The target is an HPt (histidine phosphotransfer) domain-containing protein from unclassified Lachnospiraceae.

Target sequence: MDADQKKMLEEKGFDVDGTMKRFLNNETLYLKCLRKFLDDSSFDKLKAAYQSGNCKEAFEGAHTMKGFVSNLGINEIYHLLIPMVEKLRVQDLNLDAEMNQLETLYRETYKVIEEL

Starting nanobody: QVQLQESGGGSVQAGGSLKLSCAASGRTLSLRRMGWFRQAPGQDREFVATIRLFDKTYYADSVKGRFTISRDNAKNTGYLQMNSLKPEDTAVYYCAASLTASRGTTDGFDYWGQGTQVTVSS

Predicted structure:
């Protein structure tokens, strides 16, 4: 990972240094795993399930996404997903504001990772 | 596990327009890229256009400004609007799709349709 790539991620709130420790400072592996964000479908599952009122599937999508972004150090998305997962766990579907915010962060994060 | 079916091909006079459709079925929730390629007789298949998640698009130089790729996620369908058609655009047009964006922009497509003929006469 070059200095420009690291700066780009940090400006978007990624915890690069902390995450690199989890990857045993293997930058090649981290970048490879980070690019798999582009292929992950957990947001798609969450959004479709939320729109159809399927709380169980929405929970599963949100929980999967939360684990994935946590492992990659994508902390803004992670911190938004924490309370969303807890609402879905108790079948509370009053999440319109959170879903809108999440989609914005997902789109922004997707664009940053896509350009790496 | 994704099947693609093209439609909308046909014959048109130079300067005319056609709109191609590509219906996707199967496990389509995770489609990350859709694209169009074409192959004229005796030529290699060439890239025409691709659309990625969040409507990021790329075009071959030969069609830029004349062709527009789009998609409708609710219908699992991609489109290629072809305007100002030229005889050089005559080819079989193939729809392509991928569940991945991480391996490339204009290549590495996993799923292909059977093609639809476009013929542009002078």
């Amino acid at each position: 990972m070059d200095a420009d790539q690291k700066k780009m991620l940090e400006e978007k709130g990624f915890d690069v240094d902390g995450t690199m420790k989890r990857f045993l400072n293997n930058e090649t592996l981290y970048l490879k795993c980070l690019r798999k964000f582009l292929d992950d479908s957990s947001f798609d599952k969450l959004k479709a399930a939320y729109q159809s009122g399927n709380c169980k599937e929405a929970f599963e999508g949100a929980h999967t996404m939360k684990g994935f972004v946590s492992n990659l150090g994508i902390n803004e998305i992670y911190h938004l997903l924490i309370p969303m997962v807890e609402k879905l766990r108790v079948q509370d579907l009053n999440l319109d504001a959170e879903m809108n915010q999440l989609e914005t962060l997902y789109r922004e994060t997707y664009k940053v990772i896509e350009e790496l | 596990q994704v099947q693609l079916q093209e439609s909308g091909g046909g014959s048109v006079q130079a300067g005319g327009s056609l709109k191609l459709s590509c219906a996707a079925s199967g496990r389509t929730l995770s489609l990350r890229r859709m694209g169009w390629f074409r192959q004229a007789p005796g030529q290699d298949r060439e890239f025409v256009a691709t659309i990625r998640l969040f409507d990021k698009t790329y075009y071959a130089d030969s069609v830029k400004g004349r062709f527009t790729i789009s998609r409708d996620n609710a219908k699992n369908t991609g489109y290629l609007q072809m305007n100002s058609l030229k005889p050089e655009d005559t080819a079989v047009y193939y729809c392509a799709a991928s569940l991945t964006a991480s391996r490339g922009t204009t290549d590495g497509f996993d799923y292909w349709g059977q093609g639809t003929q476009v013929t542009v006469s002078s």

The site is mostly helical, combining acidic residues (D39, D40, D44, E114, E115) with L38, S41, Y106, R107, Y110 and K111. Every swap is made in the nanobody, which is numbered sequentially rather than by an antibody scheme. All structures and binding outcomes here are computed, not measured.

Problem: CDR1's L29 rests against target D44. Judge the variant with L to D at position 29: does predicted binding drop?

Solution: Yes, it drops. D29 hardly reaches D44, probably because like charges repel. The starting design stays.

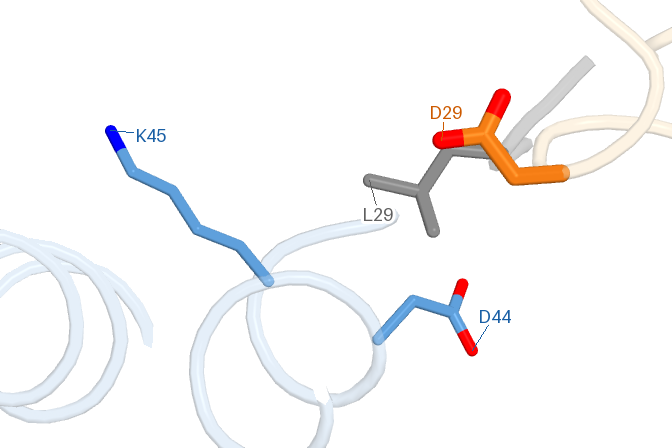
L to D at position 29 near target D44 and K45, with the old side chain gray, the new one orange and target residues blue. Here and below, any dashes link polar atoms that lie close in one sampled model; the description keeps to bonds found in a majority of the models.

Problem: A variant combines L to P at position 29, D to S at 55 (CDR2) and T to G at 106 (CDR3). Only L29 has a steady contact, with target D44. Is this likely to harm binding?

Solution: No, it is predicted to help, and all three swaps carry forward. P29 lies against target S41 and D44, while S55 and G106 make no lasting contact. Binder R32 gains target Y110 and binder A101 gains L38, though binder S102 loses R35 and D39. Proline may steady the loop, but no swap can be credited alone.

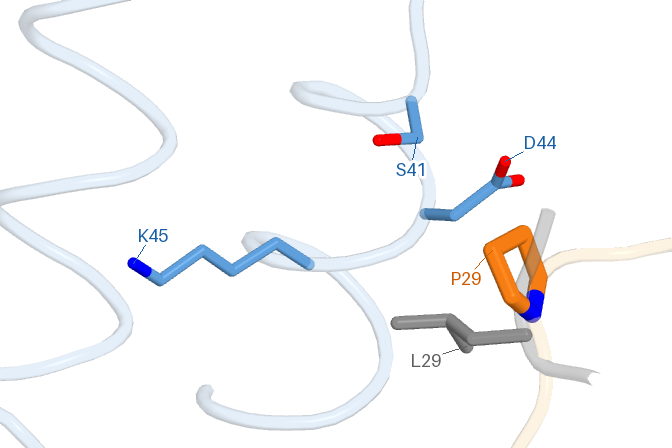
L to P at position 29, with target S41, D44 and K45.

Problem: Binder P29 touches target S41 and D44, R52 (CDR2) forms a salt bridge with E114, and T100 (CDR3) rests on D39. Statement: P to L at position 29, R to S at 52 and T to I at 100 would together impair recognition. True?

Solution: True, predicted recognition is severely impaired. The variant has no reliable pose and is dropped, leaving the responsible swap unclear.

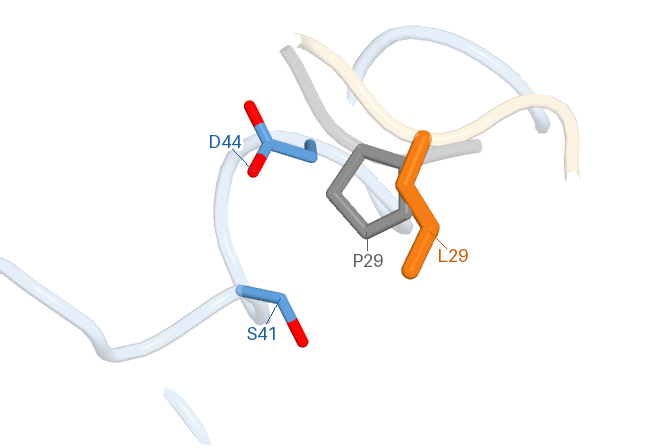
P to L at position 29, overlaid on the earlier pose, with target S41 and D44.

Problem: Binder S30 grazes target D44, R52 pairs with E114, and L53 leans on Y110. Can S to Y at position 30, R to T at 52 and L to V at 53 together out-bind the best design so far?

Solution: No, the prediction falls far short. Y30 touches target D44 and hydrogen-bonds to K47 and E103, T52 hydrogen-bonds to E114, and V53 keeps Y110. Binder P29 loses S41, so the tyrosine may displace CDR1, but the contacts do not settle the cause.

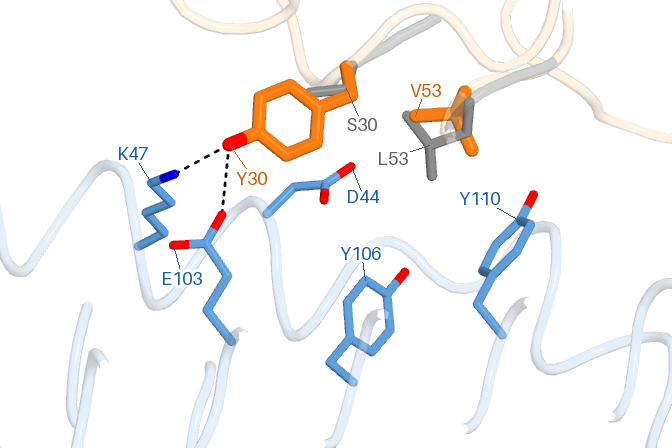
S to Y at position 30 and L to V at 53, with target D44, K47, E103, Y106 and Y110.

Problem: Binder R52 has its salt bridge to target E114. Judge R to S at position 52 alone: does predicted binding drop?

Solution: No, it climbs, and the swap is kept. S52 hydrogen-bonds to E114, binder K56 now lies against E114 and E115, and binder S30's backbone bonds to D44. The smaller side chain probably lets CDR2 settle closer.

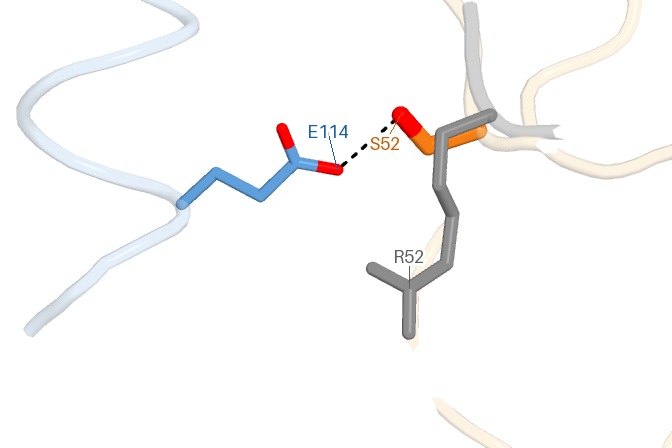
R to S at position 52, with target E114.

Problem: CDR1's R32 hydrogen-bonds to target Y106 and the backbone of L38 and D40, pairs with D44, and touches Y110. Is R to N at position 32 likely to be harmful?

Solution: Yes, it is predicted to be very harmful, leaving no dependable pose. Asparagine presumably lacks the reach and charge to sustain this network.

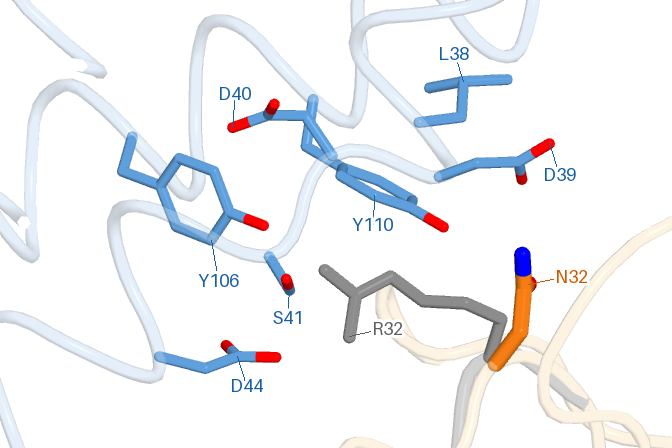
R to N at position 32, overlaid on the earlier pose, with target L38, D40, D44, Y106 and Y110.

Problem: CDR2's F54 nestles against target Y106, R107, Y110 and K111. Statement: F to E at position 54 would impair recognition. True?

Solution: True, predicted recognition suffers greatly, and the pose becomes uncertain. Despite its basic residues, this patch seems to favor a ring against its tyrosines and long side chains.

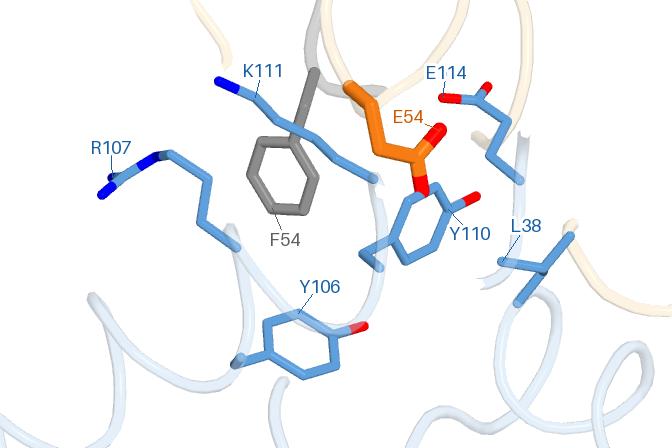
F to E at position 54, overlaid on the earlier pose, with target Y106, R107, Y110 and K111.

Problem: Binder P29 sits against target S41 and D44. Can P to R at position 29 out-bind the best design so far?

Solution: No, it falls short in the prediction. R29 keeps those contacts, adding a salt bridge to D44 and a hydrogen bond to D39's backbone, but binder S30 loses its backbone bond to D44. Loop shape may matter more here than charge pairing.

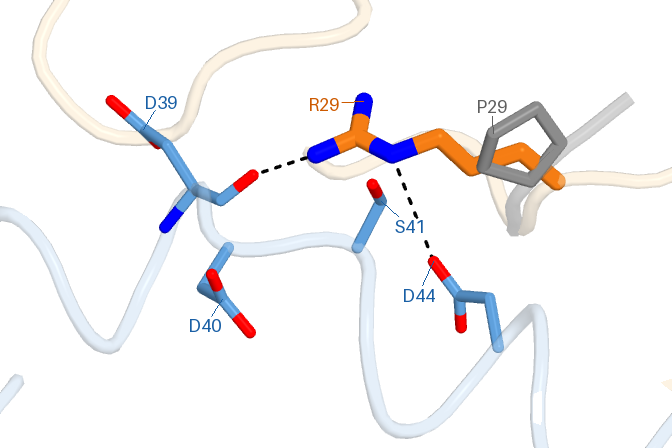
P to R at position 29, with target D39, D40, S41 and D44.

Problem: Binder L53 touches target Y110, F54 covers the tyrosine patch, and K56 lies along E114 and forms a salt bridge with E115. Judge L to P at position 53, F to M at 54 and K to Y at 56 together: does predicted binding drop?

Solution: Yes, steeply, with no trustworthy pose. Losing the ring at 54, losing the charge or bending the backbone could each contribute.

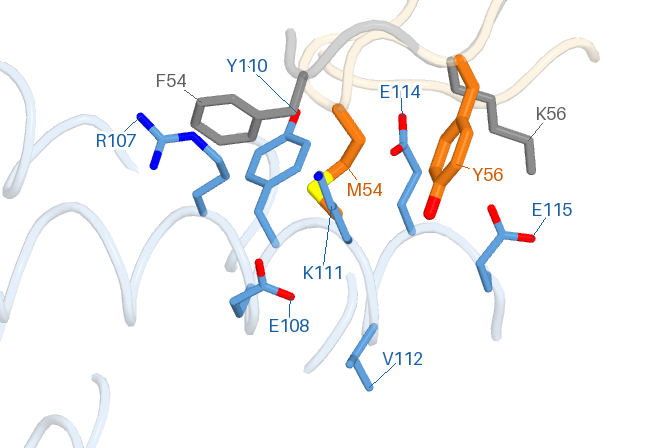
F to M at position 54 and K to Y at 56, overlaid on the earlier pose, with target R107, Y110, K111, E114 and E115.

Problem: Binder S52 hydrogen-bonds to target E114. Is S to D at position 52 likely to be harmful?

Solution: Yes, the predicted harm is large, and no convincing pose emerges. Aspartate is fairly small, but its charge probably repels E114.

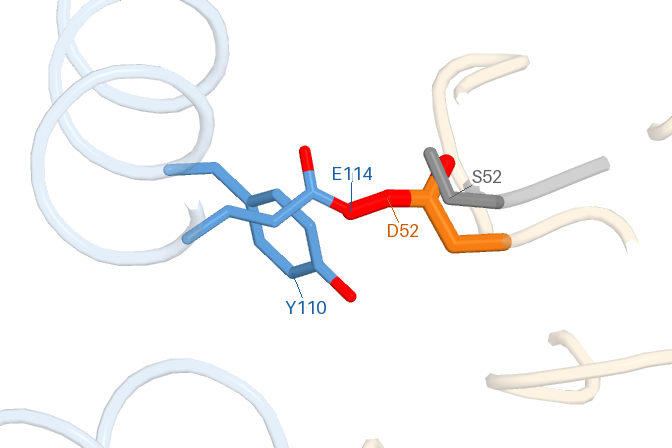
S to D at position 52, with target Y110 and E114.

Problem: Binder S30 bonds to target D44 through its backbone. Statement: S to K at position 30 would impair recognition. True?

Solution: True, predicted recognition is badly impaired. K30 forms a salt bridge with D44, but binder P29 loses S41 and D44, and R32 loses its bond to Y106. A large side chain here seems to dislodge its neighbors.

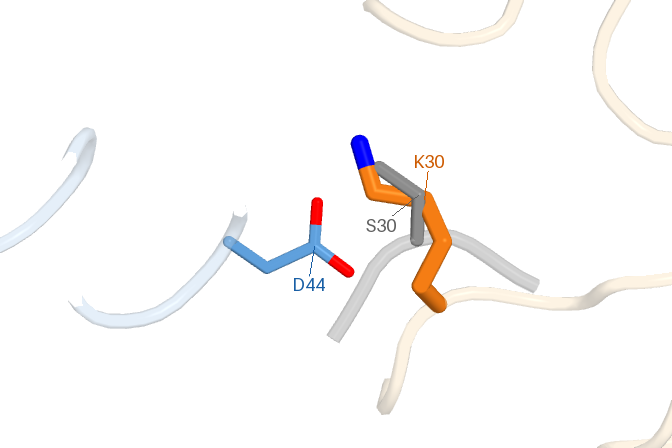
S to K at position 30, with target D44.

Problem: A variant has R to G at position 27 (CDR1), R to K at 32 and S to I at 102 (CDR3). Only R32 has steady contacts, spanning target L38, D40, D44, Y106 and Y110. Can it out-bind the best design so far?

Solution: No, it is predicted to fall short. K32 keeps the hydrogen bonds and touches D39, but loses the D44 salt bridge and Y110. Binder S30 gains a hydrogen bond to D44, while G27 and I102 make no steady contact. Lysine may imperfectly replace arginine's broad, flat tip, though the swaps are not separated.

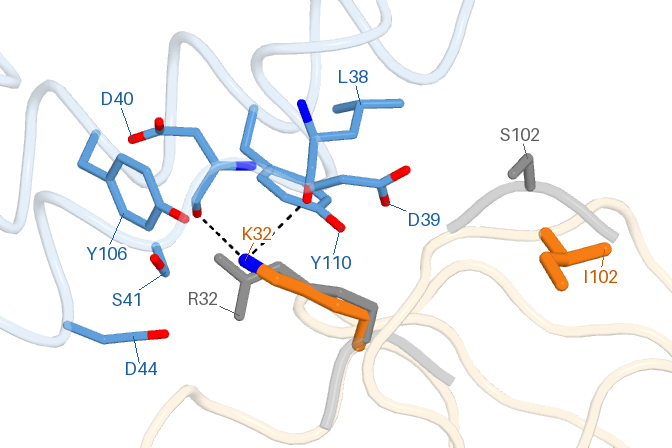
R to K at position 32 and S to I at 102, with target L38, D39, D40, D44, Y106 and Y110.

Problem: Binder L53 and F54 meet the target around Y110, and T100 touches D39. Judge L to M at position 53, F to G at 54 and T to N at 100 together: does predicted binding drop?

Solution: Yes, sharply, and the pose is unresolved. Removing the ring is a plausible cause, but the other swaps may contribute.

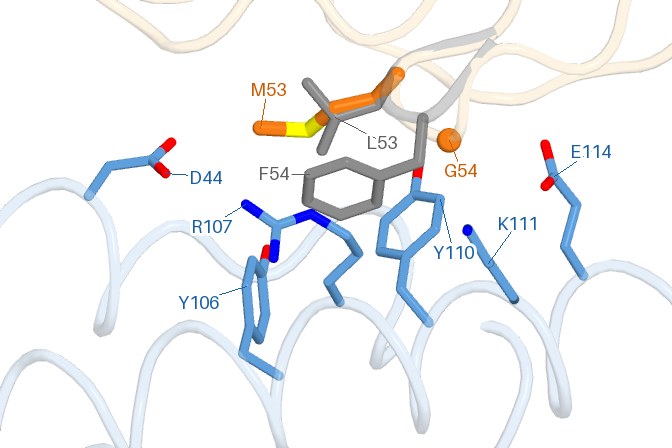
F to G at position 54 and L to M at 53, overlaid on the earlier pose, with target Y106, R107, Y110 and K111.

Problem: CDR3's A101 touches target L38, and its backbone hydrogen-bonds to D39. Is A to K at position 101 likely to be harmful?

Solution: Yes, it is predicted to be very harmful, with no reliable placement. Despite nearby acids, there is probably too little room for lysine.

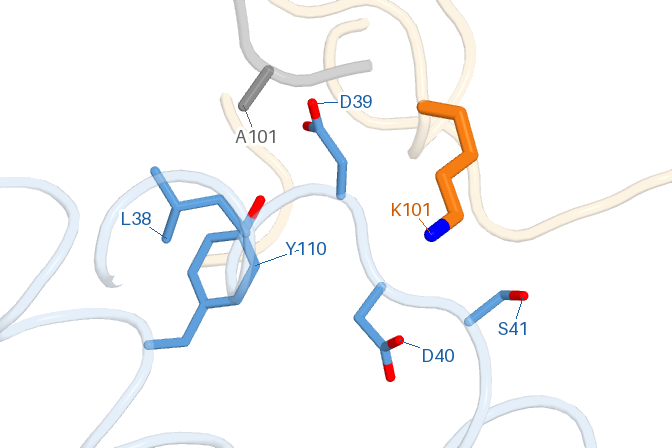
A to K at position 101, overlaid on the earlier pose, with target L38, D39, D40 and Y110.

Problem: Binder T100 rests on target D39. Statement: T to S at position 100 would impair recognition. True?

Solution: True, the predicted loss is large. S100 has no lasting contact and the pose shifts, costing binder P29 its contact with S41 and S30 its backbone bond to D44. Threonine's methyl group may help seat the nanobody.

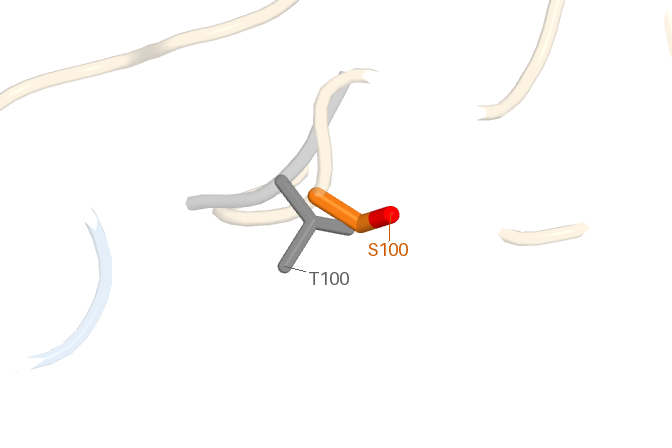
T to S at position 100, with the old binder laid onto the new pose.

Problem: Binder S55 has no steady target contact. Can S to D at position 55, restoring the starting residue, out-bind the best design so far?

Solution: Yes, in the prediction it can, and the swap is kept. D55 has no steady contact either, so contacts do not explain the gain.

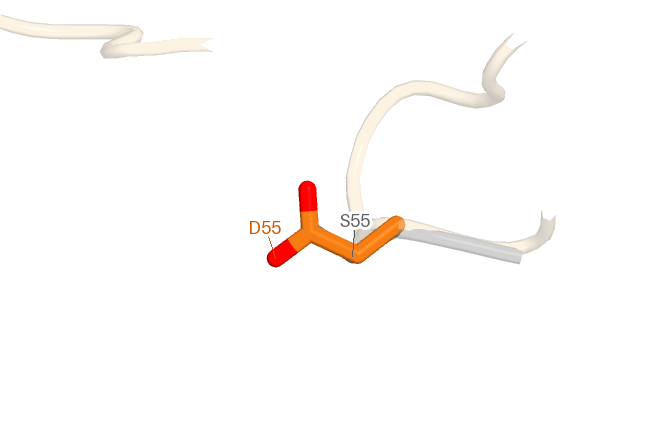
S to D at position 55, with no target residue close enough to draw.

Problem: Binder K56 lies against target E114 and E115, forming a salt bridge with E115. Judge K to P at position 56: does predicted binding drop?

Solution: Yes, heavily. P56 only brushes E114 and loses E115. Proline removes the charge and may also distort CDR2.

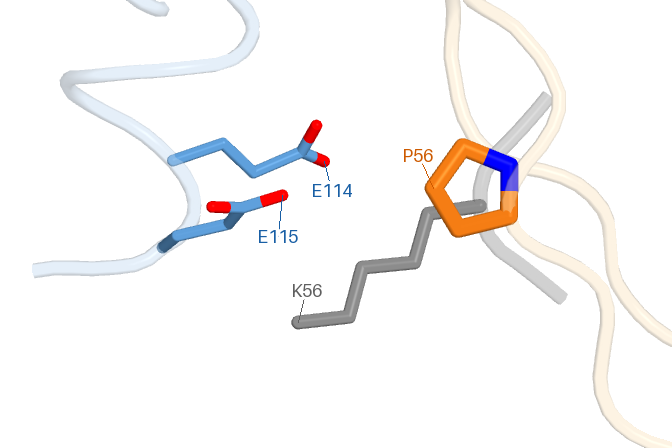
K to P at position 56, with target E114 and E115.

The best design overall carries L to P at position 29, R to S at 52 and T to G at 106. It has a confidently modelled interface and is predicted to bind far better than the start.

Final sequence: QVQLQESGGGSVQAGGSLKLSCAASGRTPSLRRMGWFRQAPGQDREFVATISLFDKTYYADSVKGRFTISRDNAKNTGYLQMNSLKPEDTAVYYCAASLTASRGTGDGFDYWGQGTQVTVSS

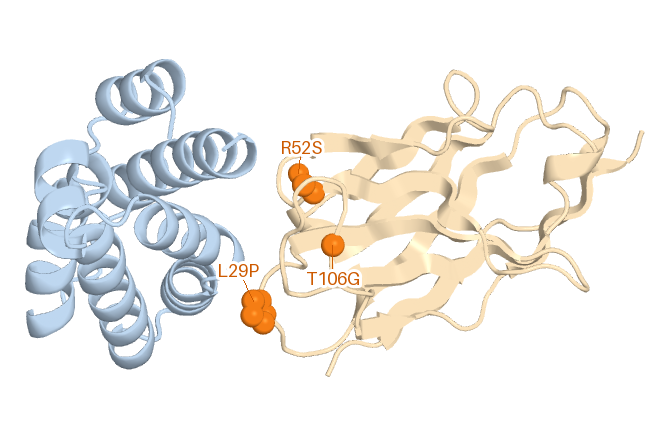
The final complex, with the target pale blue, the binder pale orange and side chains that differ from the start as orange spheres.

For this target, the predictions favor arginine at binder position 32, linking target L38, D40, D44, Y106 and Y110. They favor phenylalanine at 54 on the tyrosine patch, with leucine beside it at 53, although 53 is never varied alone. Facing target E114 and E115, they prefer small, neutral serine at 52 and positive lysine at 56. Around target L38 to D44, compact residues fare best: proline at 29, serine at 30, threonine at 100 and alanine at 101. Aspartate edges out serine at 55 for reasons the contacts leave open.

The predictions discourage acids at 29, 52 and 54, long side chains at 30 and 101, proline at 56, and trimming 32 or 100. Even on this acidic surface, a new salt bridge is not favored when it costs neighboring contacts.